Designing an antibody against an HTH arsR-type domain-containing protein

The target is an HTH arsR-type domain-containing protein from Pseudomonadota: MTRIPKEKIISASEGLRAIAHEVRLSVLCNLLNGPMCVQELMEATGAAQSNLSQHLAKMRLMGVICNEKRGQQVYYRIANPAFSELVHALQNIYCPEMCKIAVKEG

The starting antibody Fv, with heavy and light chains each numbered sequentially, is: VH: EVQLVESGGGLVQPGGSLRLSCAASGFDVENRSIHWVRQAPGKGLEWVGWILAYFGLSNYADSVKGRFTISADTSKNTAYLQMNSLRAEDTAVYYCARLKLLYTSSGKAAFFFVYWGQGTLVTVSS VL: DIQMTQSPSSLSASVGDRVTITCRASQDISDRLAWYQQKPGKAPKLLIYSADNLLSGVPSRFSGSGSGTDFTLTISSLQPEDFATYYCQQNLKLPLTFGQGTKVEIK

Structure prediction before any mutation:
């Protein structure tokens, strides 16, 4: 029986906390389809700019997303492919419409 | 570039145990899920289970749950399938497989098995 | 669990023939379906993903269609190298499940 190493459990818990919010999960779902700027994320998630900016800052600090400059705009993308795999797995395990629910509230 | 190589197959008696290895190159096993899929001789494909090591997540098909365990050693970039209480119906070629993130013509993200190992044969016979 | 049922179980056809293989899911899987080709002694090879998207490098004579529960793989003009067994697979829910396979033999 595989046992998760103690260090991995702590890391997994921190990663899960980083996405355990409706706005942050919606951001992750949208970034699965490619990099997005703040305006695009506001439209996709329905979150107000100040609220979205706080969540993006938290996700970036925790290593879930990173940013890159494209001209004069900043785009966000998923930093670690493990989070892309996690979104896919959660849809398979819990709810195929998980990402639609987050978008519909916007 | 991306490669998966299974090993550890062989002949084992019913009730026995065997551990298969899936050595990966071209990506980190820590950050990509590894799936096991088996194929009994002359039969179709059956998903066995998977692991996503970064989060410690795994799931198994009901046919093997409680008897098989999937693990990973990220320092060796290798996934394992530990098979216990083996039965004749576990006789199969065992593949490890990895998903690739693909995009539809409309830009929608999708994950499908693109990368497969060559397979390793497990025979459970008295 | 989502059952995937393929038809026919096997077929024989001549080079140049149009070949159609169907796959039926026991519940609505939207477009969450793949088609694989497998030759004897080899691992499966992905041909079509998300029901109708052709994987890069796969010949254009292969095409997929369908959504929901009924799906079709078509080979518009069968070639000698298309001798193989074809599998559909759903990736909507765990456990991931495959059709039982369709063996295509070239006369």
């Amino acid at each position: 029986m595989t046992r998760i190493p103690k260090e991995k459990i702590i890391s997994a818990s921190e990663g899960l906390r980083a996405i355990a919010h409706e706005v942050r999960l919606s951001v992750l779902c949208n970034l699965l389809n490619g990099p997005m700027c703040v305006q695009e994320l506001m439209e996709a998630t329905g979150a107000a700019q100040s609220n979205l900016s706080q969540h993006l800052a938290k996700m970036r600090l925790m290593g879930v997303i990173c940013n890159e400059k494209r001209g004069q705009q900043v785009y966000y993308r998923i930093a670690n492919p493990a989070f892309s795999e996690l979104v896919h797995a959660l849809q398979n395990i819990y709810c195929p419409e998980m990402c639609k629910i987050a978008v519909k509230e916007g | 570039e991306v490669q998966l190589v299974e090993s550890g197959g062989g002949l084992v008696q019913p009730g026995g145990s065997l551990r298969l290895s899936c050595a990966a190159s071209g990506f980190d096993v820590e950050n990509r899920s590894i799936h096991w899929v088996r194929q009994a001789p002359g039969k179709g494909l059956e998903w066995v289970g998977w692991i996503l090591a970064y989060f410690g997540l795994s799931n198994y098909a009901d046919s093997v749950k409680g008897r098989f365990t999937i693990s990973a050693d990220t320092s060796k970039n290798t996934a394992y399938l530990q098979m216990n209480s083996l039965r004749a119906e576990d006789t199969a070629v065992y593949y490890c497989a990895r998903l690739k993130l693909l995009y539809t013509s409309s830009g929608k993200a999708a994950f499908f098995f693109v990368y497969w190992g060559q397979g390793t044969l497990v025979t459970v016979s008295s | 669990d989502i059952q995937m049922t393929q038809s026919p179980s096997s077929l024989s056809a001549s080079v140049g023939d149009r070949v159609t293989i169907t796959c039926r899911a026991s519940q609505d899987i939207s477009d969450r379906l793949a088609w694989y080709q497998q030759k004897p002694g080899k691992a499966p090879k992905l041909l079509i993903y998300s029901a109708d998207n052709l994987l890069s490098g796969v010949p254009s004579r292969f095409s997929g269609s369908g959504s929901g529960t009924d799906f079709t793989l078509t080979i518009s003009s069968l070639q000698p190298e298309d001798f193989a067994t074809y599998y559909c697979q759903q990736n909507l829910k765990l456990p991931l499940t495959f059709g039982q396979g369709t063996k295509v033999e070239i006369k």

All structures and binding effects described here are predicted by computer, and none has been measured.

What happens in the first round, with heavy Y54F and F55Q? Both original rings rest on target A82 and F83, and heavy F55 also reaches target A12, L16 and L86. Predicted affinity falls sharply, and the antibody cannot be placed reliably. Putting a polar glutamine into that hydrophobic patch is a likely cause. The starting design remains the current lead.

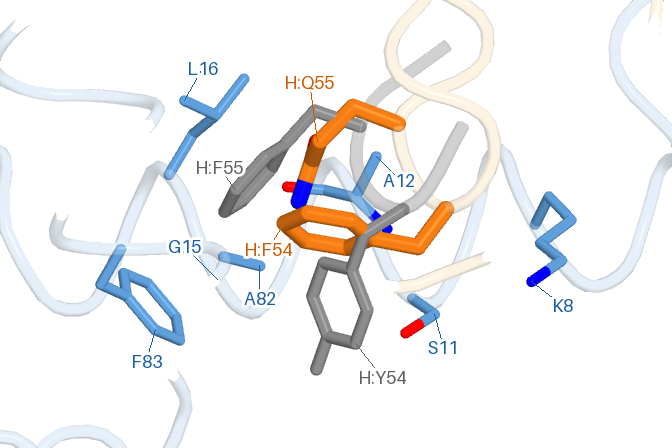
Heavy F55Q and Y54F are overlaid on the earlier pose near target A12, L16, A82 and F83, with old side chains gray, new ones orange and target residues blue. Here and below, any dashes link polar atoms that lie close in one sampled model; the text counts only contacts that most of the models share.

How about heavy N31R and S33A with light L94I? Heavy N31 shares a backbone hydrogen bond with target A82, heavy S33 bonds to target E85, and light L94 touches target N92 and I93. Predicted affinity is about the same, so the mutations are dropped. Both heavy positions lose their bonds, but new ones, from heavy Y54 to target N80 and from the light I94 backbone to target N92, may compensate.

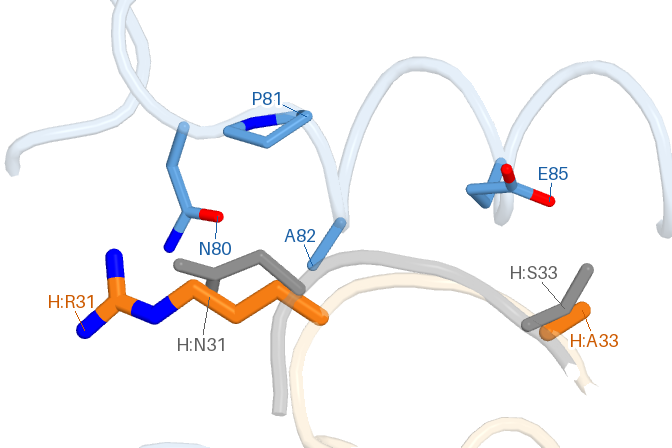
Heavy N31R and S33A appear beside target N80, P81, A82 and E85.

Heavy L52 lies against target E85 and L86, near heavy Y54 on target A82 and F83. What do heavy L52T and Y54V do? The modelled interaction gets much weaker. No dependable pose emerges, perhaps because these shorter, branched side chains cannot cover the same helical surface.

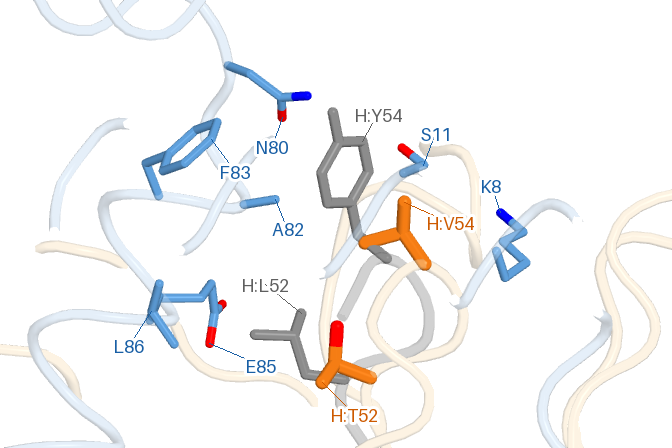
Heavy Y54V and L52T are overlaid on the earlier pose near target A82, F83, E85 and L86.

What follows from heavy E30D and A109D with light L94V? Heavy E30 forms a salt bridge with target K8, heavy A109 sits against target L32 and N33, and light L94 meets target N92 and I93. This is expected to be a far weaker binder. Its placement is uncertain, but burying a charge where alanine fitted could be costly, as could shortening the other side chains.

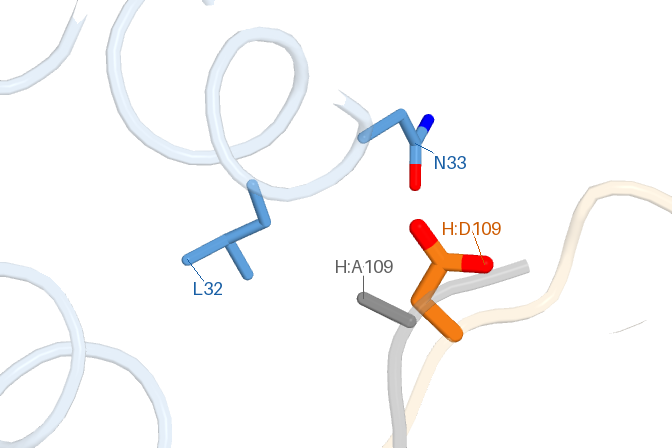
Heavy A109D is shown with target L32 and N33.

Heavy Y103 bonds to the backbone of target L32 and touches N33, while heavy F111 covers target S84 and H88. What if they become Y103R and F111D? Predicted affinity drops steeply, leaving no trustworthy pose. Trading aromatic surfaces for charges probably sacrifices packing, though the two effects cannot be separated.

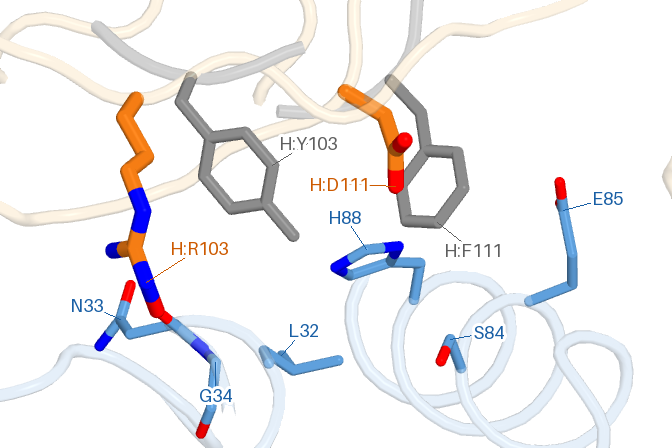
Heavy F111D and Y103R appear with target L32, N33, S84 and H88.

And heavy N31H and F111M with light L92N? The heavy residues meet target A82, S84 and H88, while light L92 leans on target P96 and bonds through its backbone to target N92. The combination is expected to reduce affinity. Histidine and methionine preserve their positions' contacts, but light N92 no longer touches target P96. The heavy E30 salt bridge and light L94 packing also disappear, so the cost may be spread out.

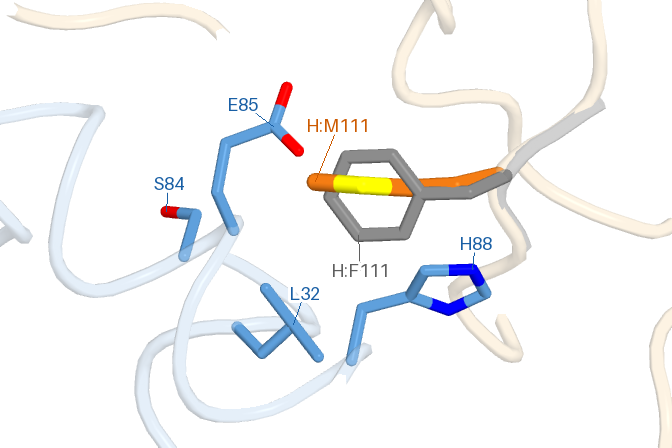
Heavy F111M is drawn among target L32, S84, E85 and H88.

What comes of heavy F55L, in the patch around target L16 and F83, together with heavy G107D, where glycine only grazes target N33? The modelled interaction becomes far weaker, with no reliable pose. Leucine may underfill the patch, or the loop may need its flexible glycine.

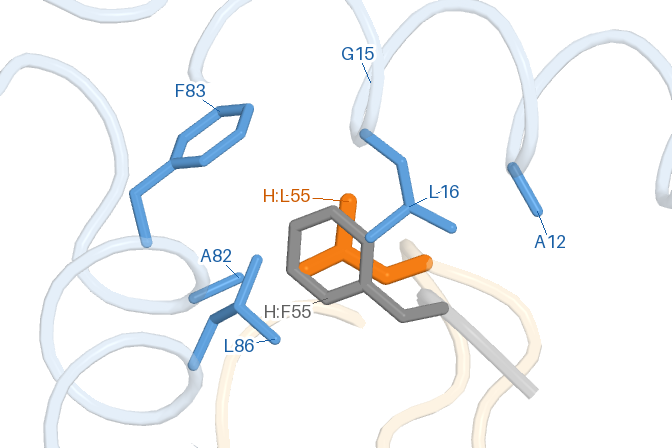
Heavy F55L faces target A12, L16, F83 and L86.

Light K93 rests on target P96. How does light K93Y fare alongside heavy F55V in the hydrophobic patch? Predicted affinity falls a long way. The tyrosine still meets target P96, but valine reaches only target L86, which suggests that the emptied patch is the main problem.

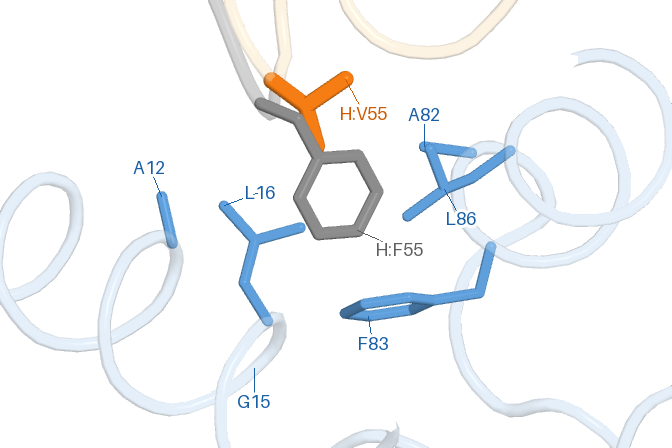
Heavy F55V is shown with target A12, L16, F83 and L86.

Heavy R32 lies against target P81, and light L92 against target P96. What do heavy R32Y and light L92Y bring? They are expected to enhance affinity, and both enter the current lead. Each tyrosine keeps the proline contact, and light Y92 adds a hydrogen bond to target E97. Aromatic rings often stack well on proline, so either mutation could contribute.

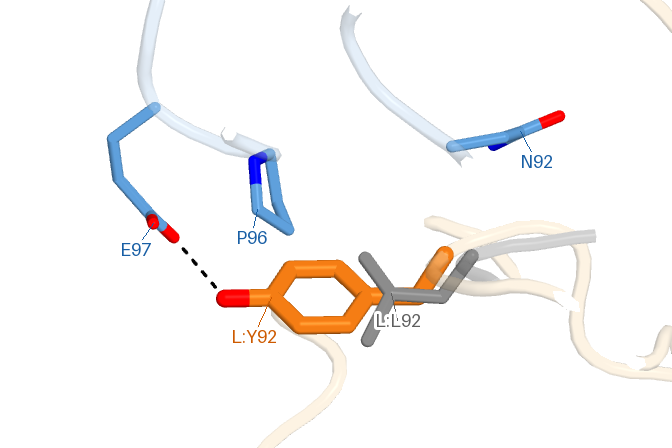
Light L92Y appears beside target N92, P96 and E97.

On this background, what about heavy F55Y and G107L? The phenylalanine contacts target L16, A82, F83 and L86, and the glycine just brushes target N33. The variant is expected to be a much weaker binder, and it cannot be positioned with confidence. The patch may have no room or partner for a hydroxyl, although replacing glycine could also distort its loop.

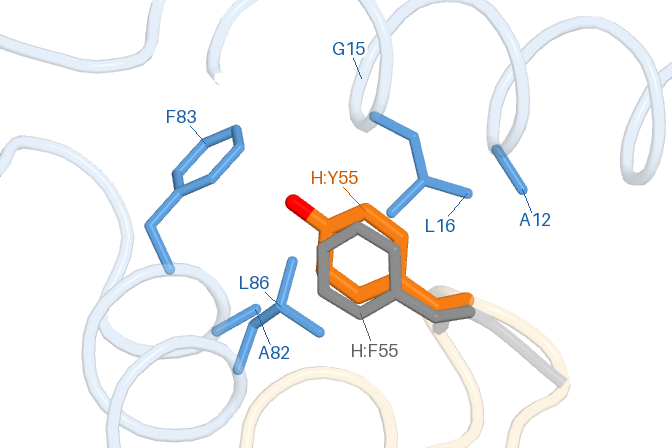
Heavy F55Y is drawn with target L16, A82, F83 and L86.

Heavy G56 hardly reaches target I4. What happens when heavy G56K accompanies F55L in the neighbouring patch? Predicted affinity is far lower. Leucine touches target A12, L16 and L86 but loses A82 and F83, while lysine finds no lasting partner. The ring seems to span a surface that leucine cannot.

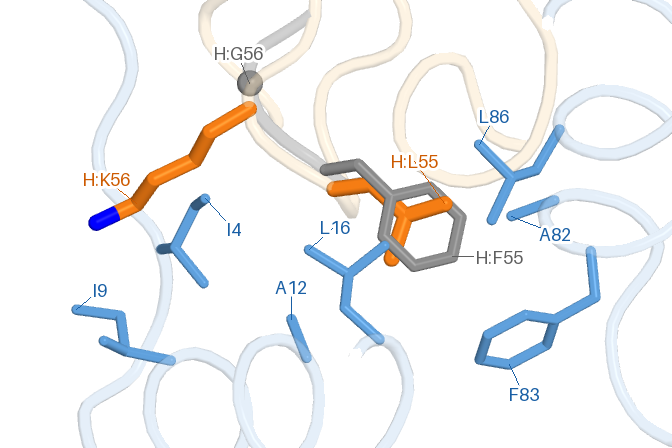
Heavy F55L and G56K appear with target I4, A12, L16, F83 and L86.

What of heavy Y54K and G56L, replacing the ring on target A82 and F83 and the glycine near target I4? The modelled interaction gets stronger, and this becomes the current lead. Lysine retains target A82, while leucine settles against target I4, I9 and A12. That added hydrophobic contact plausibly outweighs the lost packing, though neither mutation is tested alone.

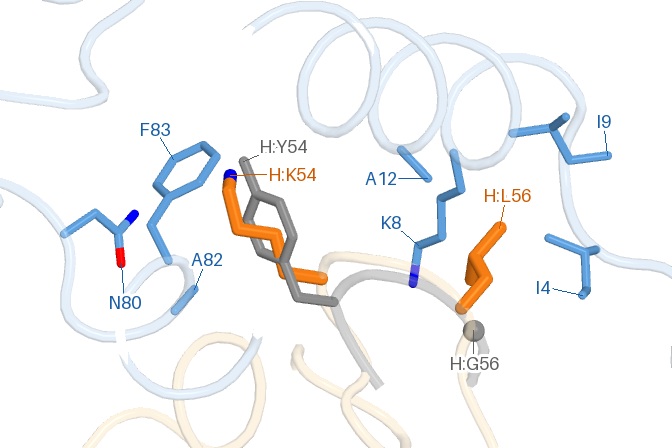
Heavy Y54K and G56L are shown with target I4, I9, A12, A82 and F83.

Heavy N31 and light L94 touch target A82 and N92 respectively, each also making a backbone hydrogen bond. Where do heavy N31Y and light L94S take the design? Predicted affinity holds roughly steady, and the current lead stays. Both backbone bonds survive. Tyrosine adds contact with target N80 while serine gives up packing against target N92, so the changes may cancel.

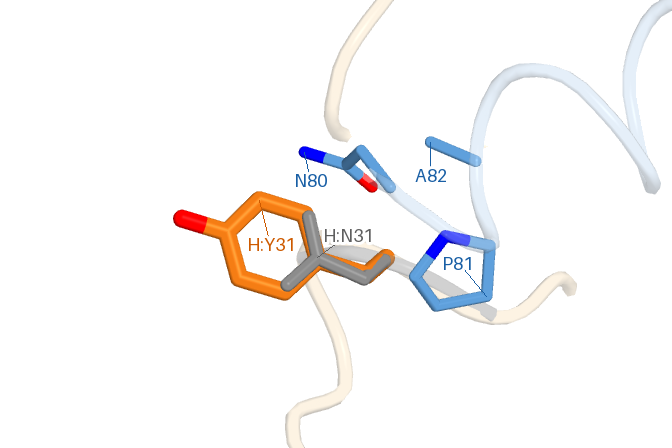
Heavy N31Y sits beside target N80, P81 and A82.

What if heavy N31Y, at target A82, comes instead with heavy W50F and light N91D? Heavy W50 touches target A89, and light N91 hydrogen-bonds to target H88 and N92. Predicted affinity rises, and all three join the current lead. Those contacts persist, and light D91 also presses against target H88, although light Y92 loses its backbone bond. Aspartate may be a better partner for histidine, but the contacts do not single out a cause.

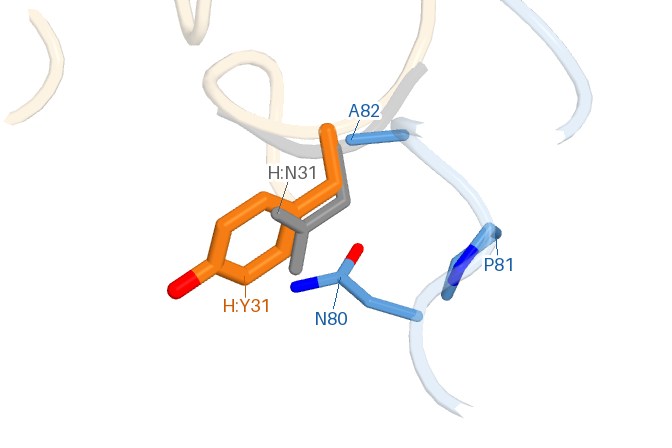
Heavy N31Y is drawn with target N80, P81 and A82.

How does the design respond to heavy F50L, F55Y and Y103V, whose original rings meet target A89, the hydrophobic patch, and target L32 and N33, respectively? The modelled interaction weakens greatly. The antibody shifts position, and none of the new residues holds a steady contact. Altering several anchors together probably undermines the original arrangement.

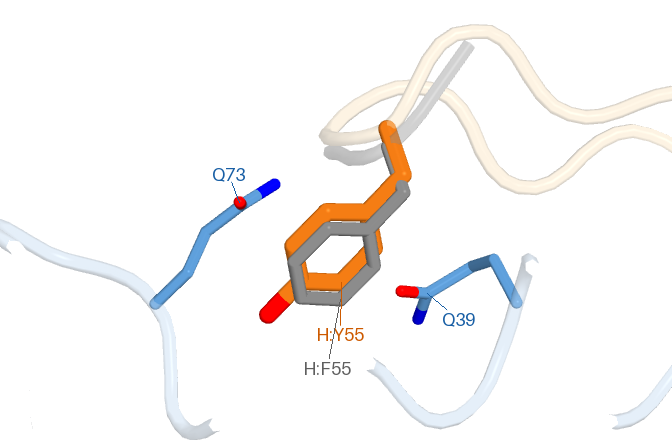
Heavy F55Y appears near target Q39 and Q73, with the old binder overlaid on the new pose.

The best design overall comes from round fourteen and carries heavy N31Y, R32Y, W50F, Y54K and G56L with light N91D and L92Y. It has a confidently modelled interface and is expected to be a far stronger binder than the start: VH: EVQLVESGGGLVQPGGSLRLSCAASGFDVEYYSIHWVRQAPGKGLEWVGFILAKFLLSNYADSVKGRFTISADTSKNTAYLQMNSLRAEDTAVYYCARLKLLYTSSGKAAFFFVYWGQGTLVTVSS VL: DIQMTQSPSSLSASVGDRVTITCRASQDISDRLAWYQQKPGKAPKLLIYSADNLLSGVPSRFSGSGSGTDFTLTISSLQPEDFATYYCQQDYKLPLTFGQGTKVEIK

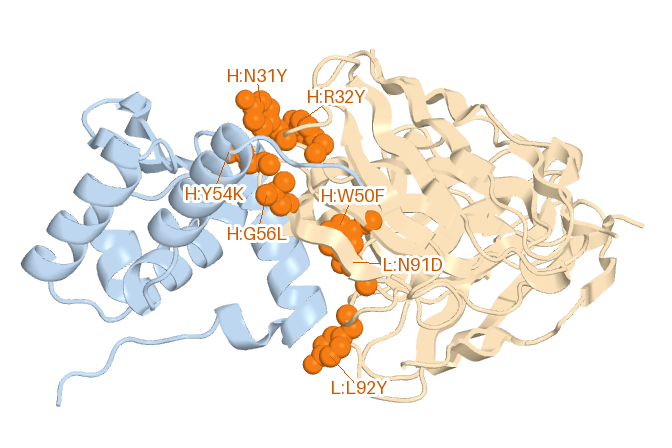
The final complex shows the target in pale blue and the binder in pale orange, with side chains that differ from the start as orange spheres.

So what does this target want from a binder? The predictions favor phenylalanine at heavy 55, against target G15, L16, A82, F83 and L86. They favor leucines on either side, with heavy 52 on target E85 and L86 and heavy 56 on target I4, I9 and A12. Tyrosines at heavy 32 and light 92 suit target P81 and P96, and light D91 suits target H88. The best design also keeps an aromatic ring at heavy 50 on target A89, and heavy Y103, A109 and F111 around target L32, N33 and H88. Heavy 31 and light 94, which can bond through their backbones, appear more tolerant.

The predictions disfavor replacing heavy F55 with anything tried, even tyrosine, as well as putting charges at heavy 103, 109 and 111 or replacing heavy G107. Each of those mutations comes with others, so the warning is firmest for heavy F55, where predicted affinity falls sharply whatever accompanies the change.